# Nanobody design review: a RelE family toxin

The target is the RelE family toxin component of a Lachnospiraceae toxin-antitoxin system.

Target sequence: MEYSNFSYYLTDCAQNDLANIVEYIDRELCNRDAAISFIQHFEKEMENLCKFPNIGSRLNNIYLKRNDICKVTVKNYIVYYFVEKRKNMIVVVRIGHSLQNQDNLLK

Starting nanobody, numbered sequentially like the target: QVQLVESGGGVVQPGRSLRLSCAASGFTLNIAVLGWYRQAPGKQRELVASINVLLSDTYYADSVKGRFTISRDNSKNTMYLQMNSLKPEDTAVYYCAKAGKLLDISSNSVWGQGTQVTVSS

Predicted starting complex, target first:
Amino acid sequence: MEYSNFSYYLTDCAQNDLANIVEYIDRELCNRDAAISFIQHFEKEMENLCKFPNIGSRLNNIYLKRNDICKVTVKNYIVYYFVEKRKNMIVVVRIGHSLQNQDNLLK
Amino acid sequence: QVQLVESGGGVVQPGRSLRLSCAASGFTLNIAVLGWYRQAPGKQRELVASINVLLSDTYYADSVKGRFTISRDNSKNTMYLQMNSLKPEDTAVYYCAKAGKLLDISSNSVWGQGTQVTVSS
């Protein structure tokens, strides 16, 4: 099986989302080991997504201006992204808790 | 595009201080793993200090512990290395680097051009 040669990129919003999640686990929950584990799982899932860019689920949300937003799960969090095939790029737009309202997170 | 530009190198006497700057463009520092490396003549490049911004963790090589301090200013998108009590053995070209992974500094993907630090009487 051939792997795709994609890379991934986090928008400024997604970078802030990731930082806030890690800070919450590490600082509010006082659990550095869980924060490290989350980062490890995040990187592993993003690497997997770069090898297999079509494995995520497509959002069917009529309130979004884009119809190509996909999601994958990392522990209790959802990574929202789109695939820019011309650049072999996965663009992560938001990261939110699985119970968080999608419309508020994605606008 | 991602770029790193070092500055602040120079020639100083032993016991003095210098502050190196590493200005970043094309990315923000809020999730980065960043490091300062140095390479003395005839030596391999070595990691001097690093910061994992996500975990607020810092690392210092034993040879610089207590003398060097890594820091950052997100409003200027700049990382710093404050070097106190400089010794002749600190003479080297200093490089900043950005890791490609969030936990592993050794996977560096972006390097600055370097700035010379010379400690001599």
């Amino acid at each position: 099986m051939e792997y795709s040669n994609f890379s991934y990129y986090l928008t400024d919003c997604a970078q802030n989302d990731l930082a806030n999640i890690v800070e919450y686990i590490d600082r509010e929950l006082c659990n550095r080991d869980a924060a490290i584990s989350f980062i490890q799982h995040f990187e592993k899932e993003m690497e997997n997504l770069c090898k297999f860019p079509n494995i995520g689920s497509r959002l069917n949300n009529i309130y979004l201006k884009r119809n190509d937003i996909c999601k994958v799960t990392v522990k209790n969090y959802i990574v929202y992204y789109f695939v820019e095939k011309r650049k072999n790029m996965i663009v992560v737009v938001r990261i939110g808790h699985s119970l968080q309202n999608q419309d508020n997170l994605l606008k | 595009q991602v770029q790193l530009v070092e500055s602040g190198g120079g020639v100083v006497q032993p016991g003095r201080s210098l502050r190196l700057s590493c200005a970043a463009s094309g990315f923000t520092l809020n999730i980065a793993v960043l490091g300062w490396y140095r390479q003395a003549p005839g030596k391999q490049r070595e990691l001097v200090a690093s910061i994992n911004v996500l975990l607020s963790d810092t690392y210092y090589a034993d040879s610089v512990k207590g003398r060097f301090t890594i820091s950052r200013d997100n409003s200027k998108n700049t990382m710093y290395l404050q070097m106190n009590s400089l010794k002749p053995e600190d003479t080297a070209v200093y490089y900043c680097a950005k890791a490609g992974k969030l936990l592993d500094i050794s996977s560096n993907s972006v390097w600055g051009q370097g700035t010379q630090v010379t400690v001599s009487s």

All structures and binding effects here are computed predictions, not experimental findings.

## Trial 1: Positions 30 and 54

With N to R at position 30 and L to V at position 54, the binder likely ranks above the starting design. In CDR1, N30 hydrogen-bonds to target N16, whereas the longer R30 lies against target A19, hydrogen-bonds to N20 and forms a salt bridge with E23. In CDR2, the smaller V54 keeps target A19 and V22, trading L18 and I39 for E23 and a backbone hydrogen bond to R27. Either substitution could supply the gain, and both enter the baseline.

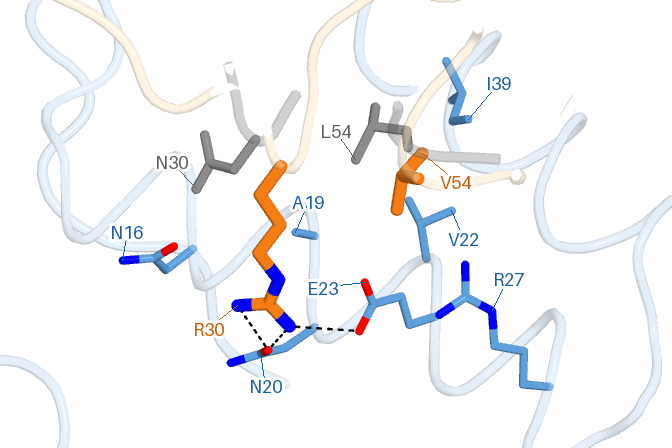
Binder N to R at position 30 and L to V at position 54, old side chains gray and new orange, with target residues including A19, E23 and R27 in blue. The close-ups each come from a single predicted structure, whose polar contacts are dashed; the text goes by what most predictions agree on, which may be fewer bonds.

## Trial 2: Positions 55 and 102

For L to W at position 55 and L to N at position 102, the model predicts severely impaired binding. In the baseline, L55 meets target D26 and R32, while L102 in CDR3 meets target I39 and E43. The variant cannot be placed reliably, so excess bulk at 55 and lost hydrophobicity at 102 are only possible causes.

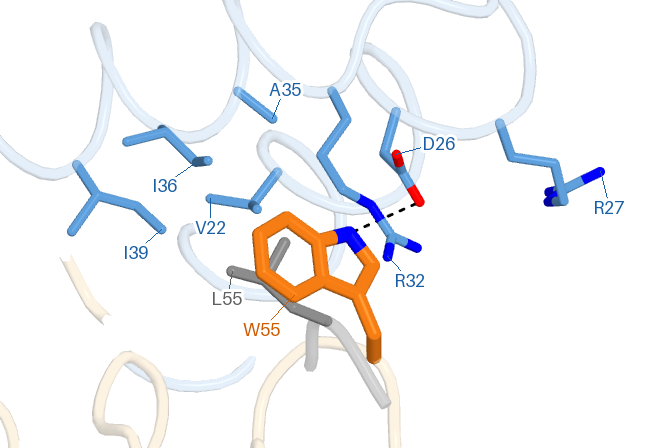
Binder L to W at position 55, near target D26, R32 and I36.

## Trial 3: Positions 53 and 100

With V to T at position 53 and G to R at position 100, the binder is expected to grip the target better. Either residue at 53 only grazes target R27. G100 hardly reaches target E43, but R100 forms a salt bridge with target E47, and binder L103 gains contact with target I36. The charge pair is a plausible cause, though it is not tested alone. Both substitutions carry forward.

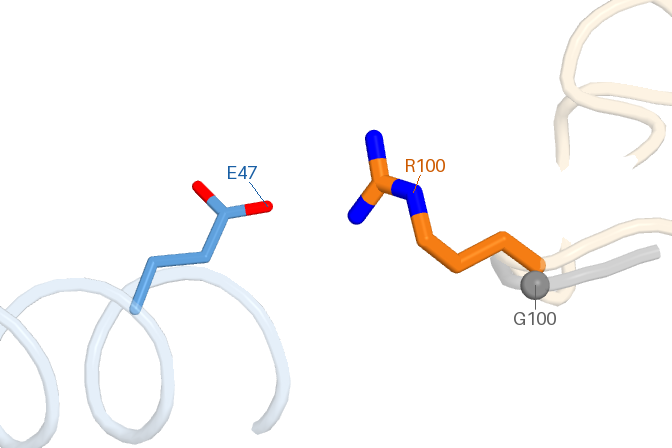
Binder G to R at position 100, with target E47.

## Trial 4: Positions 101 and 102

Should K to G at position 101 and L to W at position 102 be made, recognition is predicted to stay about the same. G101 gives up the salt bridge to target E47. W102 leaves target I39 for Y8, L10, L18 and F42, keeping the backbone hydrogen bond to E43. Broader hydrophobic packing may offset the lost charge. The baseline is unchanged.

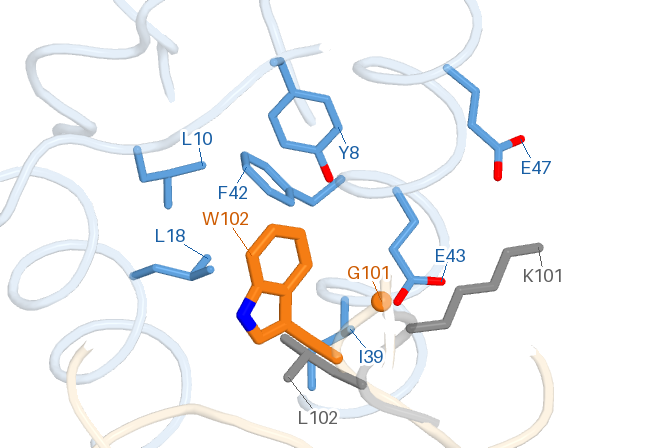
Binder K to G at position 101 and L to W at position 102, near target Y8, F42 and E47.

## Trial 5: Positions 55 and 102

With L to V at position 55 and L to T at position 102 in place, predicted binding is far weaker than the baseline's. V55 shifts its packing from target D26 to R32 and I36. T102 keeps target I39 and adds a hydrogen bond to E43. However, binder V54 and S56 lose their hydrogen bonds to target R27, suggesting that CDR2 sits less well.

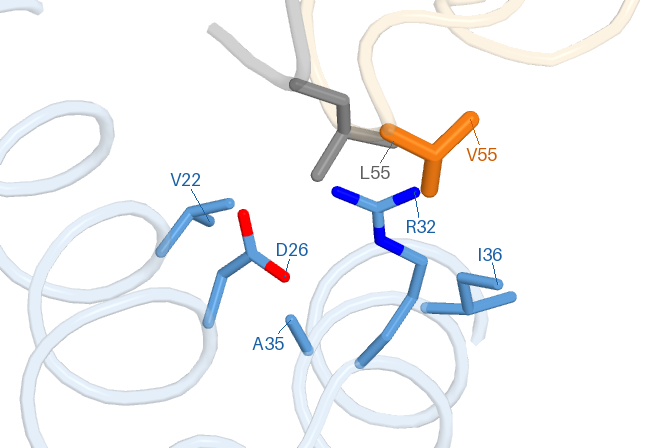
Binder L to V at position 55, near target D26, R32 and I36.

## Trial 6: Positions 33, 101 and 108

The set of V to L at position 33, K to R at position 101 and N to P at position 108 is predicted to outperform the baseline. R101 keeps the salt bridge to target E47 and also rests against E43. Positions 33 and 108 make no lasting target contact before or after, but could influence loop shape, so arginine cannot take sole credit. All three join the baseline.

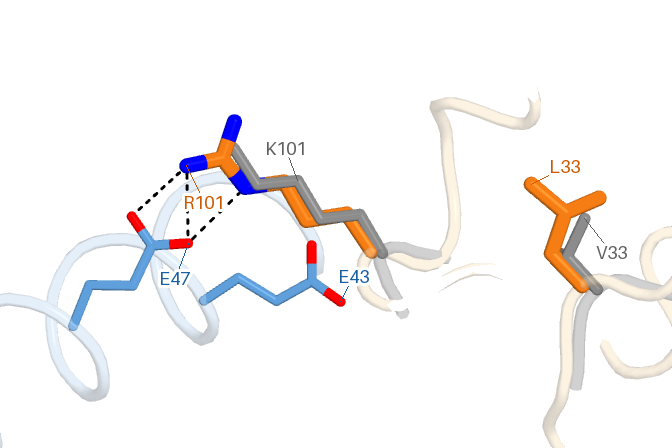
Binder K to R at position 101 and V to L at position 33, with target E43 and E47.

## Trial 7: Positions 101 and 103

With R to N at position 101 and L to Y at position 103, the binder likely ranks far below the baseline. Asparagine removes a charge facing target E47, and tyrosine may be too large where L103 fits against target I39 and Q40. No dependable structure is available to confirm either explanation.

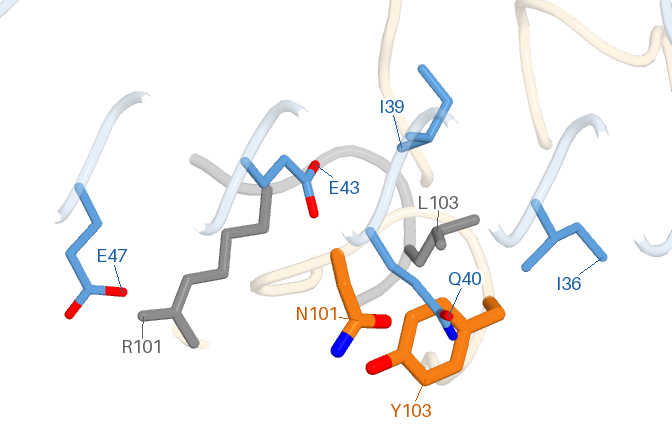
Binder R to N at position 101 and L to Y at position 103, near target I39, Q40 and E47.

## Trial 8: Positions 31 and 101

For I to V at position 31 and R to G at position 101, the model predicts impaired binding. V31 retains isoleucine's contacts with target Q15, L18 and A19. G101 loses the salt bridge to target E47 and most contact with E43. That seems the likelier cost, with no W102 to compensate as it may in trial 4.

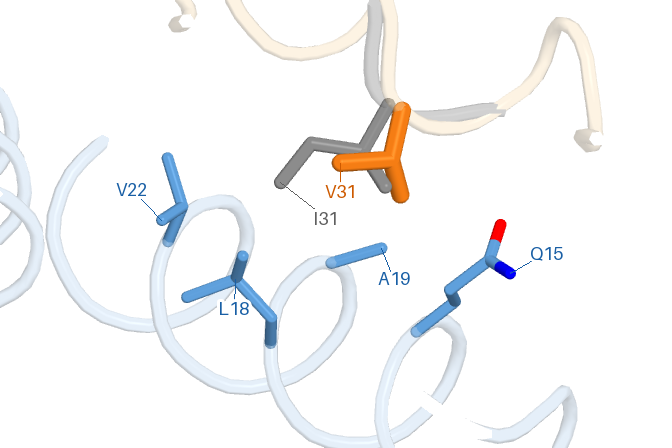
Binder I to V at position 31, near target Q15, L18 and A19.

## Trial 9: Positions 30 and 100

With R to N at position 30 and R to H at position 100, the binder is expected to grip the target worse. N30 keeps a hydrogen bond to target N16 but loses A19, N20 and E23. H100, shorter than arginine and mostly neutral, loses the salt bridge to target E47. Either loss could contribute.

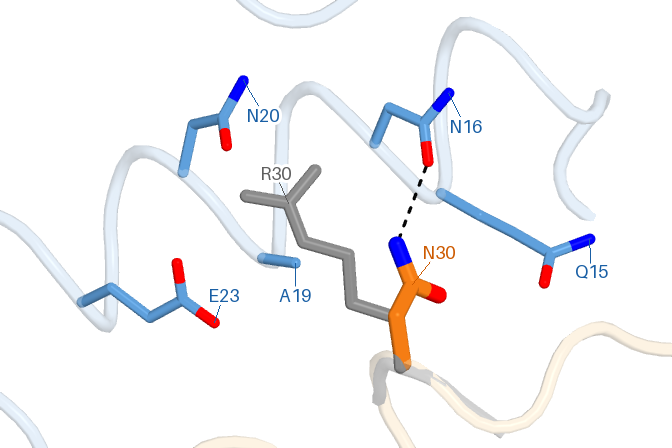
Binder R to N at position 30, near target N16, N20 and E23.

## Trial 10: Positions 30 and 100

Should R to N at position 30 and R to G at position 100 be made, recognition is predicted to deteriorate. N30 again holds only target N16, and G100 cannot reach target E47. The similar result with histidine or glycine at 100 is consistent with a shared cost at position 30, without proving it.

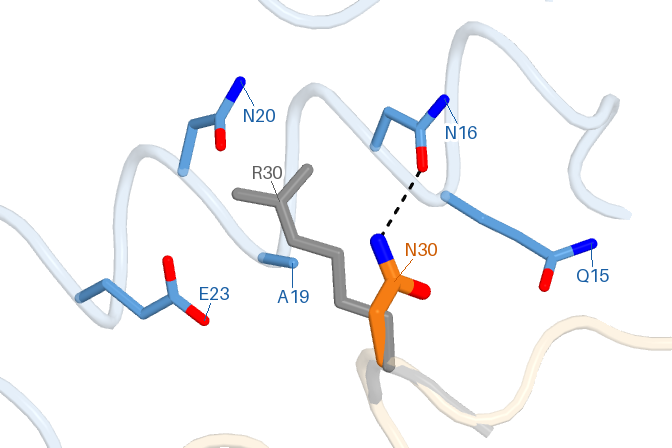
Binder R to N at position 30, with target N16, A19 and E23.

## Trial 11: Positions 31 and 102

With I to S at position 31 and L to M at position 102 in place, modelled binding is weaker than the baseline's. S31 exchanges packing against target Q15, L18 and A19 for a hydrogen bond to the Q15 backbone. M102 preserves leucine's contacts with target I39 and E43, so lost hydrophobic contact at 31 is the more probable cause.

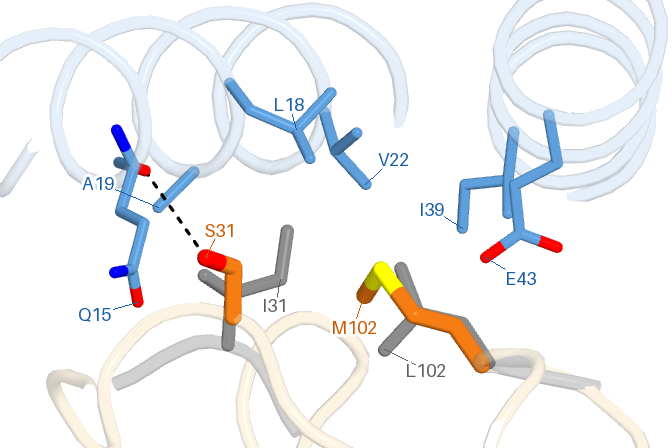
Binder I to S at position 31 and L to M at position 102, near target Q15, L18 and I39.

## Trial 12: Positions 56 and 100

The pairing of S to D at position 56 and R to D at position 100 is predicted to roughly match the baseline, which stays in place. D56 loses the hydrogen bond to target R27, D100 loses the salt bridge to target E47, and binder D57 loses its bridge to target R32. The contacts do not explain this tolerance, which cautions against treating R100 as essential.

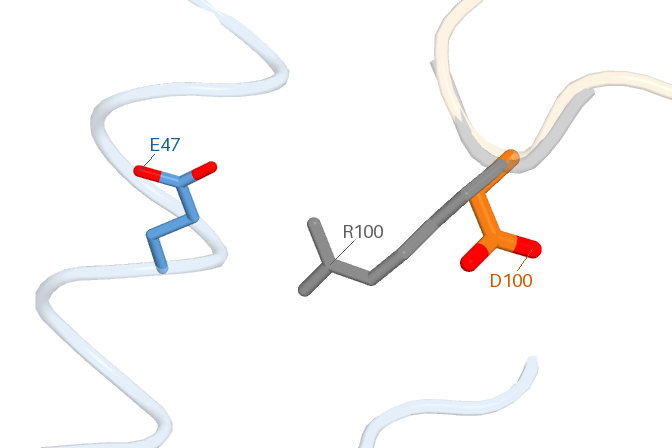
Binder R to D at position 100, with target E47.

## Trial 13: Positions 30, 31 and 100

With R to N at position 30, I to F at position 31 and R to D at position 100, the binder likely ranks far below the baseline. The salt bridges from 30 and 100 to target E23 and E47 disappear. F31 keeps target L18 but swaps Q15 and A19 for L10, while binder V54 loses target A19 and E23. Since trial 12 tolerates D100, the CDR1 substitutions look more responsible.

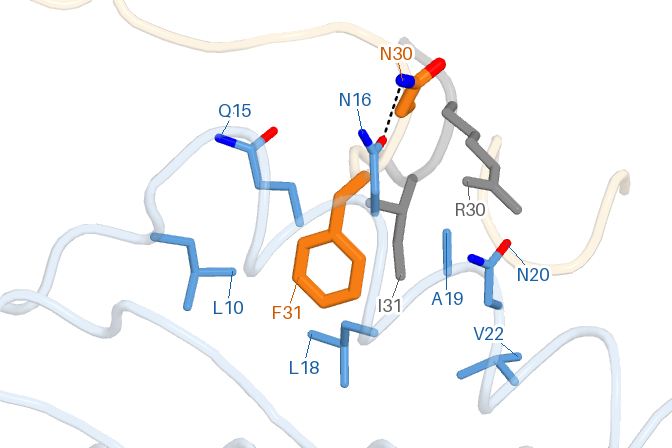
Binder R to N at position 30 and I to F at position 31, near target L10, N16 and L18.

## Trial 14: Positions 30 and 53

For R to N at position 30 and T to P at position 53, the model predicts greatly impaired binding. N30 loses arginine's contacts and merely brushes target Q15, while P53 loses threonine's faint contact with target R27. Binder I31 and V54 both leave target A19. Proline may reshape CDR2 and compound the loss at 30.

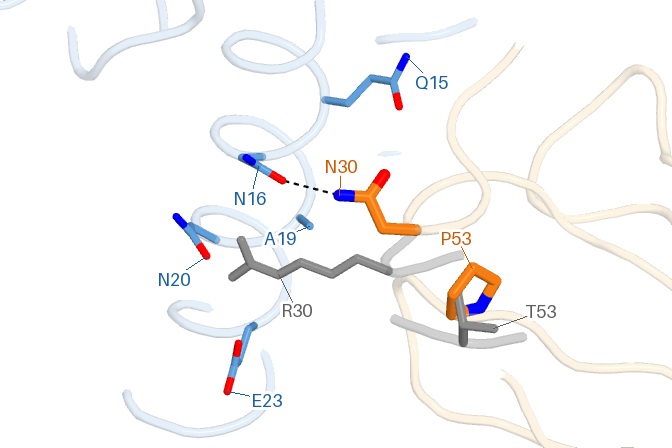
Binder R to N at position 30 and T to P at position 53, with target Q15, A19 and E23.

## Trial 15: Positions 102 and 103

With L to H at position 102 and L to V at position 103, the binder is expected to grip far worse. H102 keeps the contacts with target I39 and E43, but sets a polar ring against a hydrophobic side chain. The shorter V103 retains target Q40 and loses I39. Poorer coverage of target I39 may explain the drop.

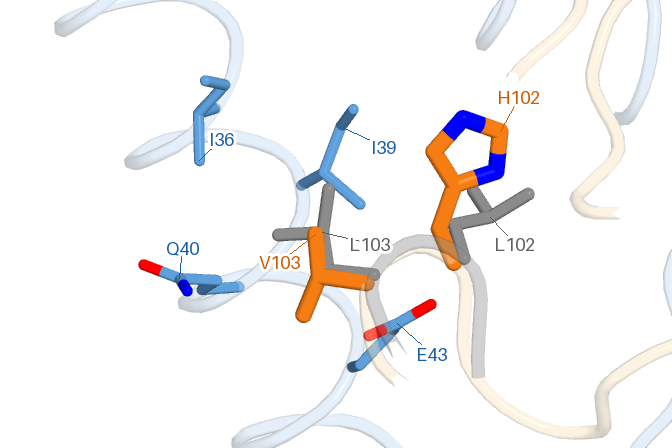
Binder L to H at position 102 and L to V at position 103, near target I39, Q40 and E43.

## Trial 16: Positions 54, 55 and 103

Should V to K at position 54, L to Y at position 55 and L to M at position 103 be made, recognition is predicted to deteriorate sharply. K54 gains a salt bridge to target D26 but loses A19, E23 and R27. Y55 loses the backbone hydrogen bond to target R32, and M103 leaves target I39 and scarcely meets Q40. CDR1 contacts also rearrange, suggesting that the whole binder shifts.

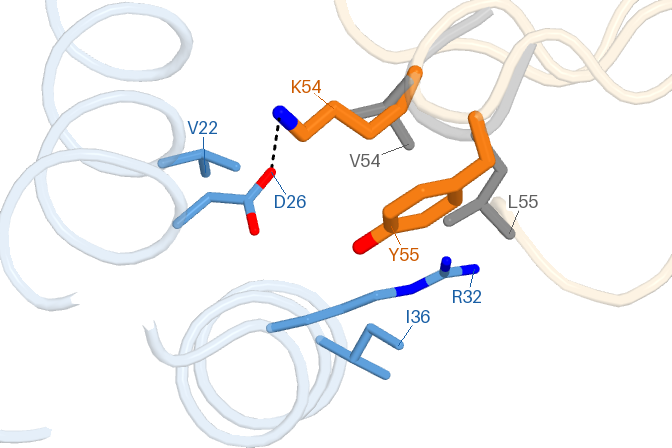
Binder V to K at position 54 and L to Y at position 55, near target D26 and R32, with the old binder overlaid on the new pose.

## Trial 17: Positions 28, 30 and 57

With T to L at position 28, R to D at position 30 and D to W at position 57 in place, computed binding is far weaker. In the baseline, T28 contacts target Q15, R30 pairs with target E23, and D57 pairs with target R32. D30 may repel target E23, but the variant's placement is too uncertain to tell.

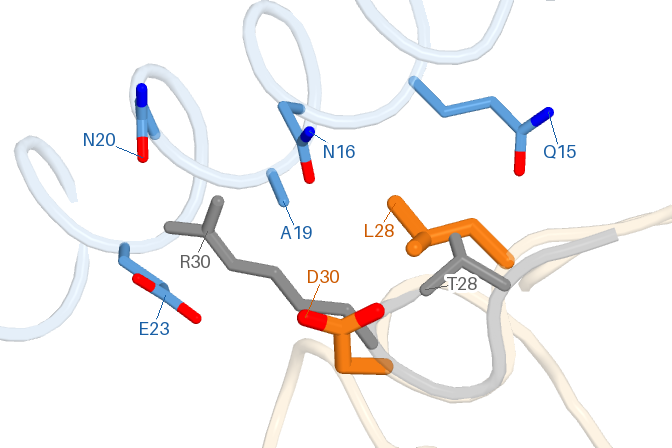
Binder T to L at position 28 and R to D at position 30, overlaid on the earlier design's pose near target Q15 and E23.

## Trial 18: Positions 30 and 55

The combination of R to M at position 30 and L to Y at position 55 is predicted to underperform the baseline by a wide margin. Methionine cannot reproduce arginine's polar bonds to target N16, N20 and E23, and tyrosine may crowd leucine's site at target D26 and R32. Without a reliable bound structure, both remain inferences.

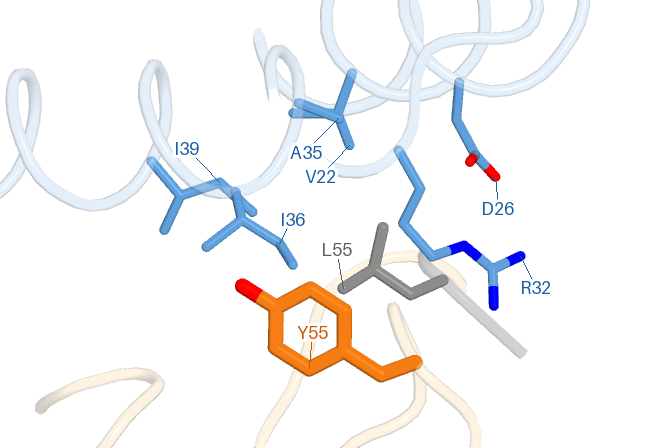
Binder L to Y at position 55, near target D26, R32 and I36.

## The best design and what the target wants

The best design comes from trial 6 and is predicted to bind far better than the start. It carries the substitutions of trials 1, 3 and 6: R30, L33, T53, V54, R100, R101 and P108.

Final sequence: QVQLVESGGGVVQPGRSLRLSCAASGFTLRIALLGWYRQAPGKQRELVASINTVLSDTYYADSVKGRFTISRDNSKNTMYLQMNSLKPEDTAVYYCAKARRLLDISSPSVWGQGTQVTVSS

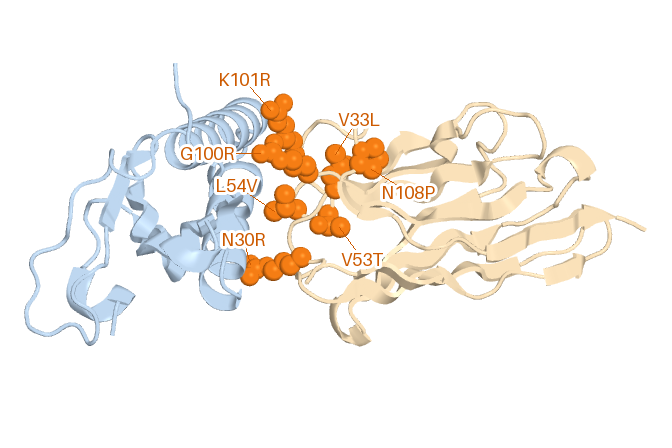
The final complex, with the target pale blue, the binder pale orange and side chains that differ from the start as orange spheres.

On this helical surface, the predictions favor long, positive side chains facing the target's glutamates: R30 at target E23, and R101 at target E43 and E47. Binder R100 also reaches target E47 but appears more replaceable, as do the polar contacts of binder S56 and D57.

They also favor aliphatic packing: I31 against target Q15, L18 and A19; V54 against target A19, V22 and E23; L55 against target D26 and R32; and L102 and L103 over target I39. W102 offers another hydrophobic arrangement, though it only ties when tested with G101.

The predictions disfavor designs that lose R30, replace L55 or L103, or place polar residues at 31 or 102, phenylalanine at 31, or proline at 53. Every trial combines substitutions, so these single-position preferences remain inferences.